A phenylalanine on an exposed helix marked the centre of this site on the target, a group 1 truncated hemoglobin from Actinomycetes. Aliphatic side chains surrounded it, with charged residues farther out.

Target sequence: MSTTLERLGGERTVSAVVTRFYAKALADPRLAGYFHGTNIELLRRHQTELFVAALTGDASRREPAESDNSLPGIHHDEYDLVIGYLADALRESSVEEDLLSGVLFVLAPLARDVTTVPAVPG

Starting nanobody (VHH) sequence: QVQLVESGGGLVQAGGSLRLSCAASGLTFRDVSFGWFRQAPGKEREFVAAISRNGSTEYADSVKGRFTISRDNSKNTQYLQMNSLKPEDTAVYYCAALVFRRRGGSTATIYWGQGTQVTVSS

Co-folded model of the target and the binder:
């Protein structure tokens, strides 16, 4: 029985999806402001690691929520943009539609945090 | 308007079983992929299970073999059968629906239910 990660094509596919996603997000003025002052290379690496962990089913690697919505992330409409760009990135990486929906659900909790880098003083 | 209503939560002893239901309205049920998520106190919301439009399933490793997701298109309802429950399964469980759209800059949207409490006593 293969993991979702293996069915997707492994870490190389995840890295490509993350790269495609951030290319789309950075090009969209509705999202680009969230990345002002952000080390994009560190962010992509961090998100790739989180996506890989989620797709192997290792939920124990997730950090606890420190506050509910005290750090306002992405508004409801912008969350839809994030999910849509993730879907587009998966399709462009040749992910089949049935696998794509499962992958999006696995990644959905992480989509709220795509602008968050690990504890880096800014 | 899309509505997702969870039911079937409650208190159960370790080793026991519960069946959660999620009734969906305001969408074309057969065109939607469904998922279940959970959030324990002090933790991030985590993926539990998903079922695609054509019945393909995904599970988190922590529930694989114990939980089964299913859908009944004739009743516009999806289900999570939870067997061999452990205290670690204690959480609020959320139904989710993934709808693909061809609008504007978003090609996918996730809708969330309000959640139902599951408590597993030792």
């Amino acid at each position: 029985m293969s993991t979702t990660l293996e069915r997707l094509g492994g870490e190389r596919t995840v890295s490509a999806v993350v790269t495609r996603f951030y290319a789309k997000a950075l090009a969209d003025p509705r999202l680009a402001g969230y990345f002002h002052g952000t080390n994009i290379e560190l962010l992509r690496r961090h998100q790739t690691e989180l996506f890989v962990a989620a797709l192997t089913g290792d939920a124990s690697r997730r950090e606890p929520a420190e506050s509910d919505n005290s750090l306002p992330g992405i508004h409801h409409d912008e969350y839809d943009l994030v999910i849509g760009y993730l879907a587009d990135a998966l399709r462009e990486s040749s992910v089949e539609e049935d696998l794509l929906s499962g992958v999006l659900f696995v990644l959905a909790p992480l989509a709220r945090d795509v602008t968050t880098v690990p504890a880096v003083p800014g | 308007q899309v509505q997702l209503v969870e039911s079937g939560g409650g208190l159960v002893q370790a080793g026991g079983s519960l069946r959660l239901s999620c009734a969906a309205s305001g969408l074309t049920f057969r065109d939607v992929s469904f998922g279940w998520f959970r959030q324990a106190p002090g933790k991030e919301r985590e993926f539990v299970a998903a079922i695609s439009r054509n019945g393909s399933t995904e599970y988190a490793d922590s529930v694989k073999g114990r939980f089964t997701i299913s859908r009944d298109n004739s009743k516009n309802t999806q289900y999570l059968q939870m067997n061999s429950l452990k205290p670690e399964d204690t959480a609020v469980y959320y139904c989710a629906a993934l709808v693909f759209r061809r609008r504007g800059g978003s090609t996918a949207t996730i809708y969330w239910g309000q959640g139902t409490q599951v408590t597993v006593s030792s």

Every structure and binding outcome here came from prediction, and none was measured. Numbering is sequential along each chain, rather than by an antibody scheme.

In the starting model, binder S33, F37, F47, A50, A96 and L98 gathered around that phenylalanine, target F105. CDR2 reached target E97 and D98, while CDR3 lay along the helix bearing target D80 and I83. This design served as the first lead.

## Variant 1: R101→Y

Binder R101, in CDR3, formed a salt bridge with target D80. With tyrosine there, predicted binding was weaker than that of the current lead. The ring found no lasting partner, so losing the charge pair probably explained the cost, and arginine stayed.

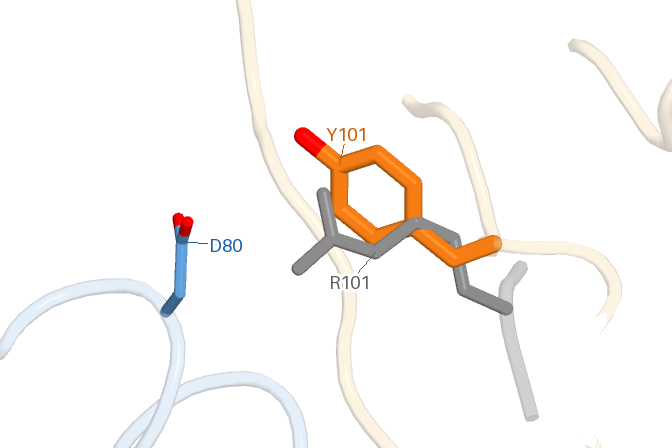
R101→Y beside target D80, with the old side chain in gray, the new one in orange and target residues in blue. Only one of the repeated predictions is pictured each time, with dashes for its possible hydrogen bonds; the description keeps to bonds found in a majority of the models.

## Variant 2: R101→Y/T107→P

The same tyrosine was paired with proline at binder T107, which had hydrogen-bonded to target D88 and the backbone of G84. All told, the variant was predicted to bind more weakly, and it was dropped. Proline rested against target D80, which the tyrosine only grazed, and binder A108 left target I83. Proline evidently did not make up for the missing salt bridge, though its own effect was not isolated.

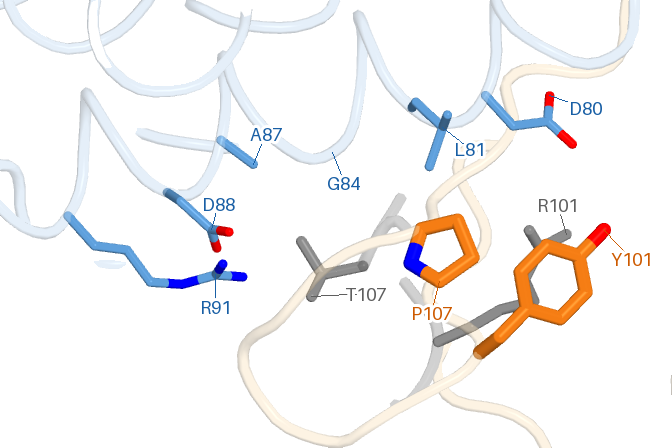
R101→Y/T107→P with target D80, G84 and D88.

## Variant 3: E58→L

Binder E58, in CDR2, made a hydrogen bond to target T4 and a salt bridge with target R7. The computed outcome was a binder likely tighter than the current lead, and L58 was carried forward. Leucine settled onto target G102, while binder S33 lost its packing on target F105. Glycine leaves a helix surface open, and covering it with a nonpolar group may have been worth more than polar pairs that compete with water.

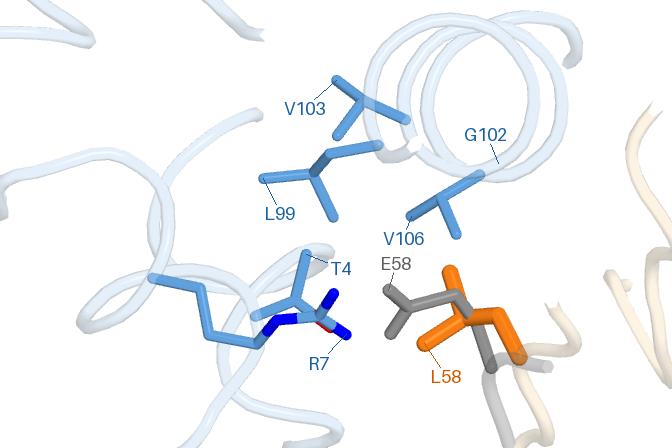
E58→L with target T4, R7 and G102.

## Variant 4: S56→R

Binder S56, also in CDR2, only brushed target D98. S56→R was expected to leave binding much as it was, and serine was retained. Arginine lay against target D98 but also approached target R7, so the added contact and the charge repulsion may have cancelled.

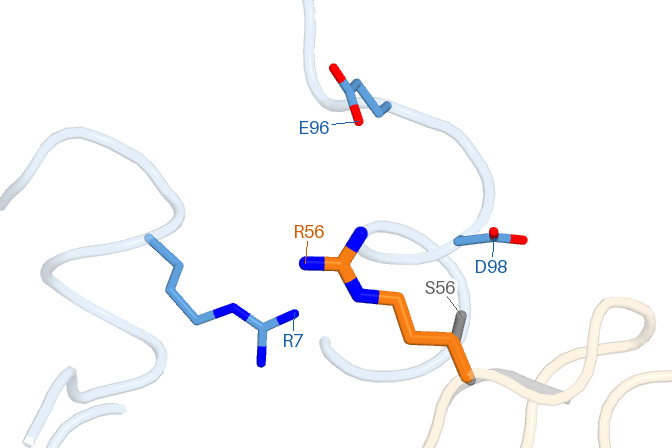
S56→R with target R7, E96 and D98.

## Variant 5: I110→R

In CDR3, binder I110 sat against target I83 and F105. Modelled binding of the arginine variant was far weaker than that of the current lead, which stood. Arginine hydrogen-bonded to target Y79 and still touched F105, but came near target R112, and binder F37 lost contact with target P109. A positive charge was probably poorly accommodated in a hydrophobic patch with another arginine alongside.

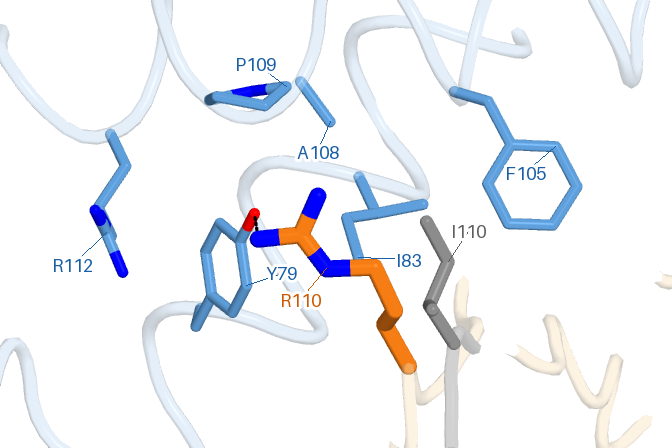
I110→R with target Y79, I83, F105 and R112.

## Variant 6: T107→N

Binder T107 held a hydrogen bond to target D88 in the current lead. Overall, the asparagine variant was predicted to bind about the same, and it was not kept. Asparagine merely skimmed target D80, L81 and G84, while binder F100 gained contact with target A87. Either the hydrogen bond mattered little or the new packing offset its loss.

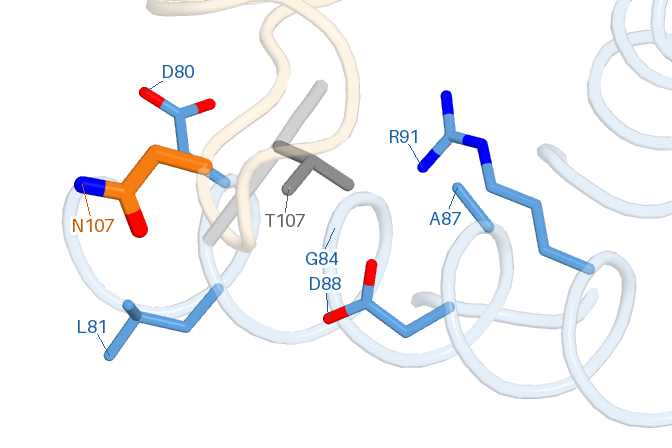
T107→N with target D80, L81, G84 and D88.

## Variant 7: G105→S/A108→L

Of these small CDR3 residues, binder G105 had no consistent partner and binder A108 nestled against target I83. The prediction was a much looser binder, and both changes were discarded. The complex could not be modelled with confidence, leaving no contacts to interpret. Leucine may have been too large, or the loop may have needed glycine's flexibility, but the pair did not separate these possibilities.

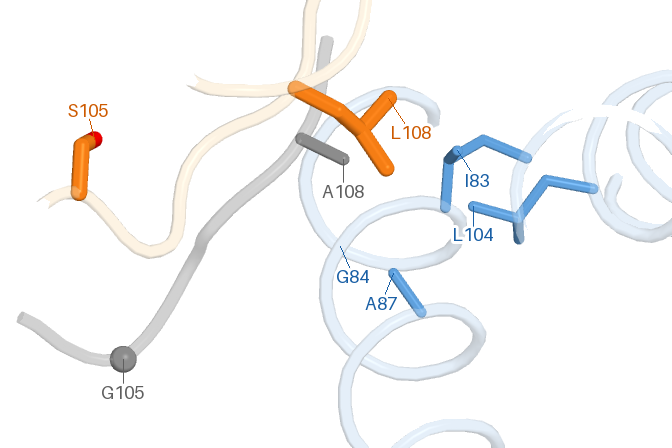
G105→S/A108→L with target I83, G84, A87 and L104.

## Variant 8: G35→E

Binder G35, in CDR1, lay just within reach of target F105. G35→E was expected to weaken binding greatly, so glycine remained. No reliable binding arrangement emerged. A plausible reading is that a long, charged side chain intruded on the space occupied by the target's ring.

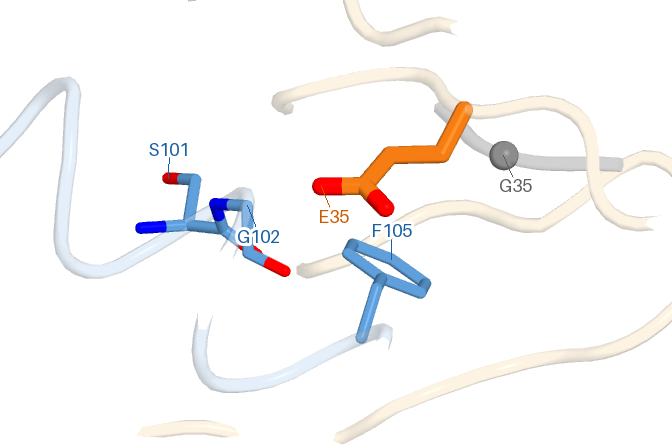
G35→E with target S101, G102 and F105.

## Variant 9: L98→F

Binder L98, in CDR3, fitted against target S101, L104 and F105. With phenylalanine, computed binding fell far below that of the current lead, and leucine stayed. The ring exchanged target S101 for I83, binder I110 lost its own contact with that isoleucine, and binder S33 regained target F105. The extra bulk may have disturbed a close fit, although the contacts alone hardly explained so large a drop.

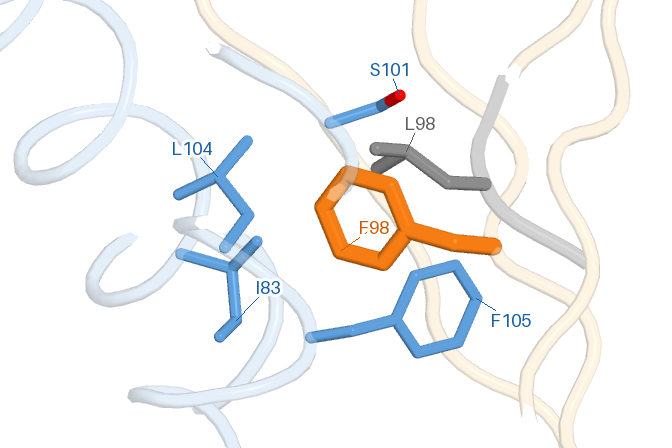
L98→F with target I83, S101, L104 and F105.

## Variant 10: N54→H/I110→F

Binder N54, in CDR2, hydrogen-bonded to target D98, while binder I110 touched target I83 and F105. Taken together, the changes were predicted to strengthen binding, and both entered the current lead.

Histidine kept the hydrogen bond and added packing against target D98, which binder S52 now engaged in both ways too. Phenylalanine spanned target I83, L104, F105 and A108. Around target F105, binder S33 gained contact and A96 lost it. A broad, uncharged ring plausibly suited this patch as arginine had not, but the gain could have come from either change or both.

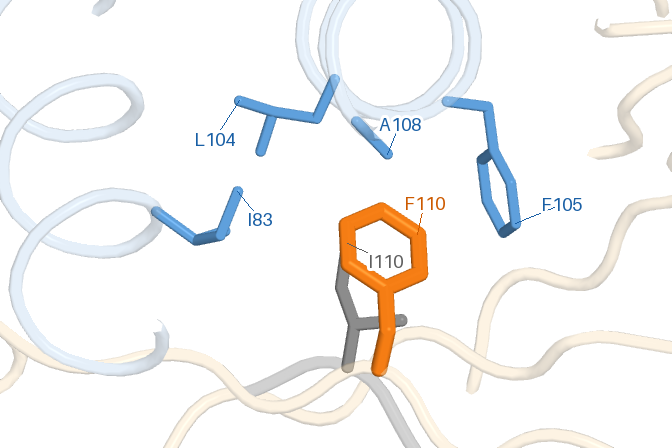
I110→F with target I83, L104, F105 and A108.

## Variant 11: T107→F

By now binder T107 made only glancing contact with target G84. The modelled outcome for phenylalanine was a binder likely on par with the current lead, so threonine stayed. The ring leaned on target D80 and L81 to no apparent advantage. Along with the asparagine result, this suggested a fairly tolerant position.

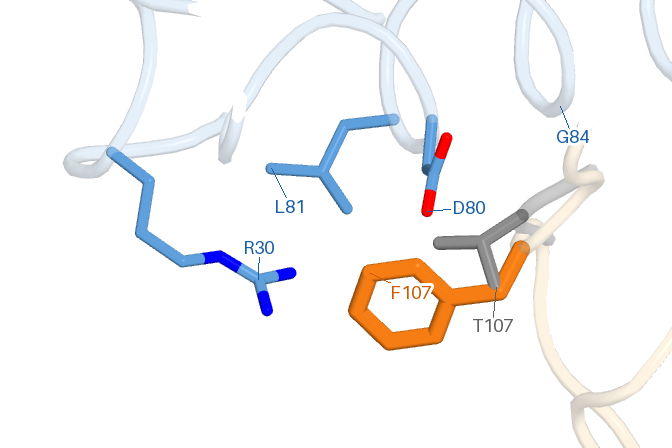
T107→F with target D80, L81 and G84.

## Variant 12: F100→Y

Binder F100, in CDR3, covered target L100 and L104. F100→Y was expected to weaken binding and was set aside. Tyrosine kept target L100 but traded L104 for R91. Its hydroxyl may have drawn the ring toward more polar surroundings at the expense of hydrophobic packing.

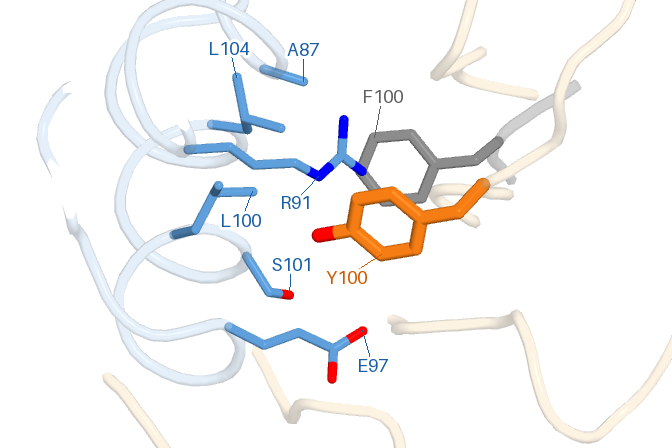
F100→Y with target R91, L100 and L104.

## Variant 13: S33→Q

In CDR1, binder S33 bordered target F105. Predicted binding of the glutamine variant was comparable to that of the current lead, which was unchanged. Glutamine touched both target S101 and F105. There seemed to be room for a longer neutral side chain, but little reward for it.

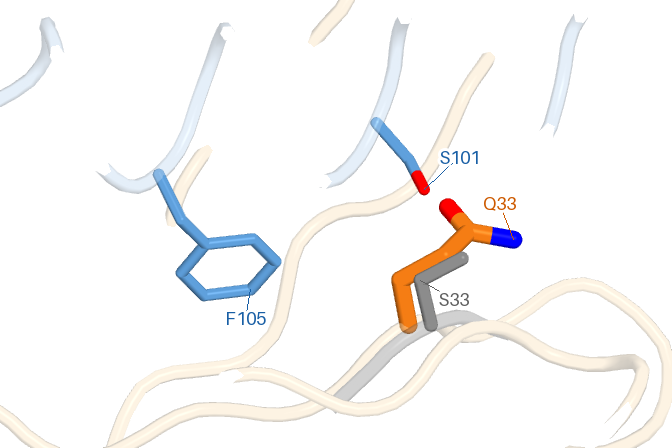
S33→Q with target S101 and F105.

## Variant 14: S106→P

Binder S106, in CDR3, hovered over target L81, G84, Y85 and D88 with only faint contact. All told, the proline variant was computed to bind more strongly, and it became the current lead. Proline pressed against target D80 and L81, and binder T107 gained a hydrogen bond to target R91, although binder A108 left target I83. Because proline restricts the backbone, it may have steadied a useful loop shape while supplying a nonpolar surface.

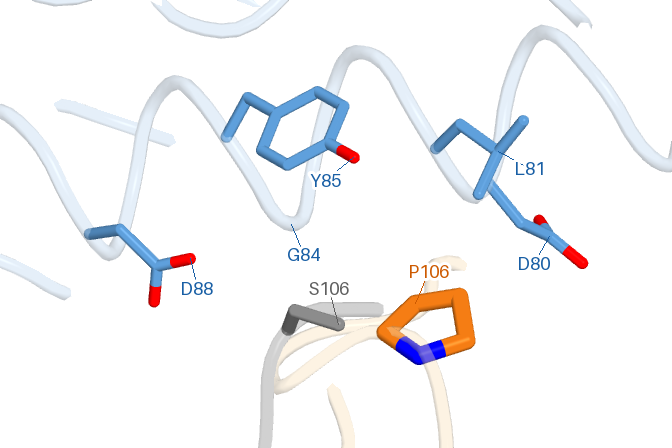
S106→P with target D80, L81, G84, Y85 and D88.

## Variant 15: T109→N

Binder T109, farther along CDR3, lightly touched target D80 and I83. The predicted result was a far looser binder, and the change was rejected. Asparagine lay against target D80 and hydrogen-bonded to it, but binder P106 lost that same aspartate. Binder F37 also parted from target A108, and binder F110 from target L104. The new bond apparently came with a shift that cost packing across the interface.

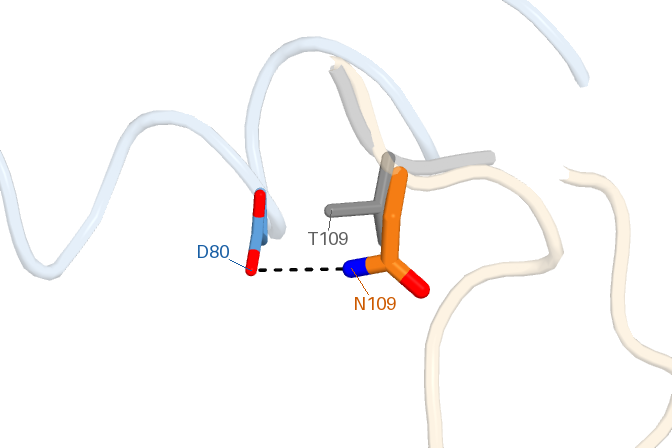
T109→N beside target D80.

## Variant 16: R53→K

Binder R53, in CDR2, formed a salt bridge with target E97. R53→K was expected to make little difference to binding, and arginine was kept. Lysine preserved the bridge, suggesting that the positive charge mattered more than the group carrying it.

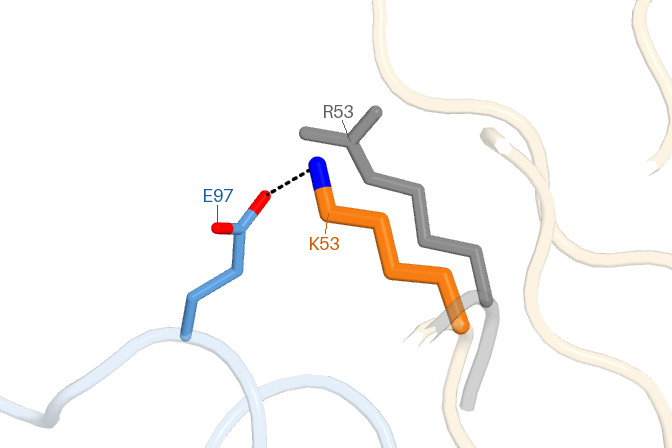
R53→K beside target E97.

## Variant 17: F100→K/F110→V

Binder F100 contacted target L100, S101 and L104, and binder F110 stretched over target Y79, I83, L104, F105 and A108. With both rings replaced, predicted binding was far weaker than that of the current lead, and neither change was adopted.

Lysine sat near the like charge of target R91, and valine reached only target I83. Binder R53 lost its bridge to target E97, binder W112 left target A108, and binder P106 slid from target D80 to G84 and Y85. Reduced hydrophobic cover and charge repulsion probably contributed, though neither change could be blamed alone.

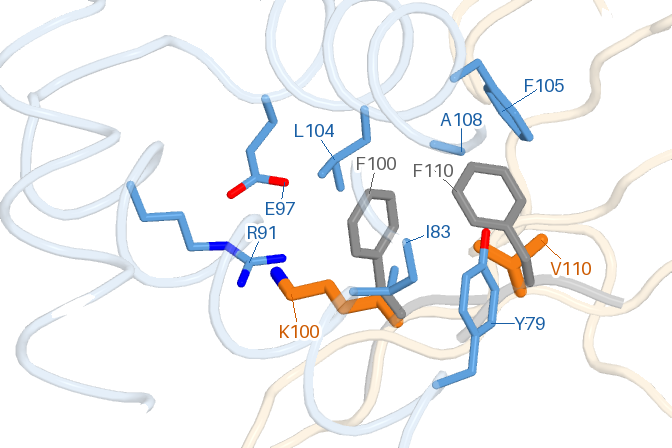
F100→K/F110→V with target I83, R91, L104 and F105.

## The resulting design

The best design was variant 14, carrying N54→H/E58→L/S106→P/I110→F. It was predicted to bind far better than the start, with a confidently modelled interface.

Final sequence: QVQLVESGGGLVQAGGSLRLSCAASGLTFRDVSFGWFRQAPGKEREFVAAISRHGSTLYADSVKGRFTISRDNSKNTQYLQMNSLKPEDTAVYYCAALVFRRRGGPTATFYWGQGTQVTVSS

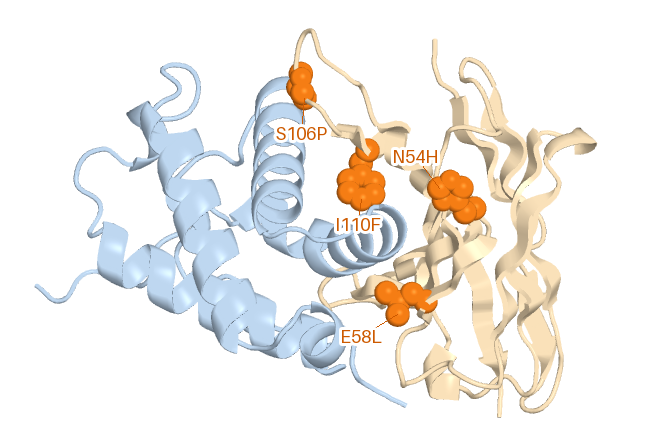
The whole final complex, with the target in pale blue, the binder in pale orange and side chains that differ from the start as orange spheres.

## What this target wants

The predictions favored a close, uncharged fit around target F105 and neighbouring I83 and L104, supplied by binder framework residues F37 and F47 together with CDR3. In that loop they preferred leucine to phenylalanine at 98 and phenylalanine to tyrosine at 100. Phenylalanine at binder 110 gave broad coverage, though it was introduced only alongside H54.

Around this core, the models favored binder L58 over target G102 and binder P106 against target D80 and L81. The preferred polar arrangement had arginine at binder 101, initially paired with target D80, either arginine or lysine at binder 53 facing target E97, and hydrogen-bonding side chains at binder 52 and 54 for target D98. Binder positions 33, 56 and 107 accepted the single changes tried, without predicted gain.

The predictions argued against charge at binder 35 or 110, enlarging binder G105 and A108 together, and removing the rings at binder 100 and 110 together. They also disfavored gaining a hydrogen bond at the expense of surrounding packing, as with asparagine at binder 109.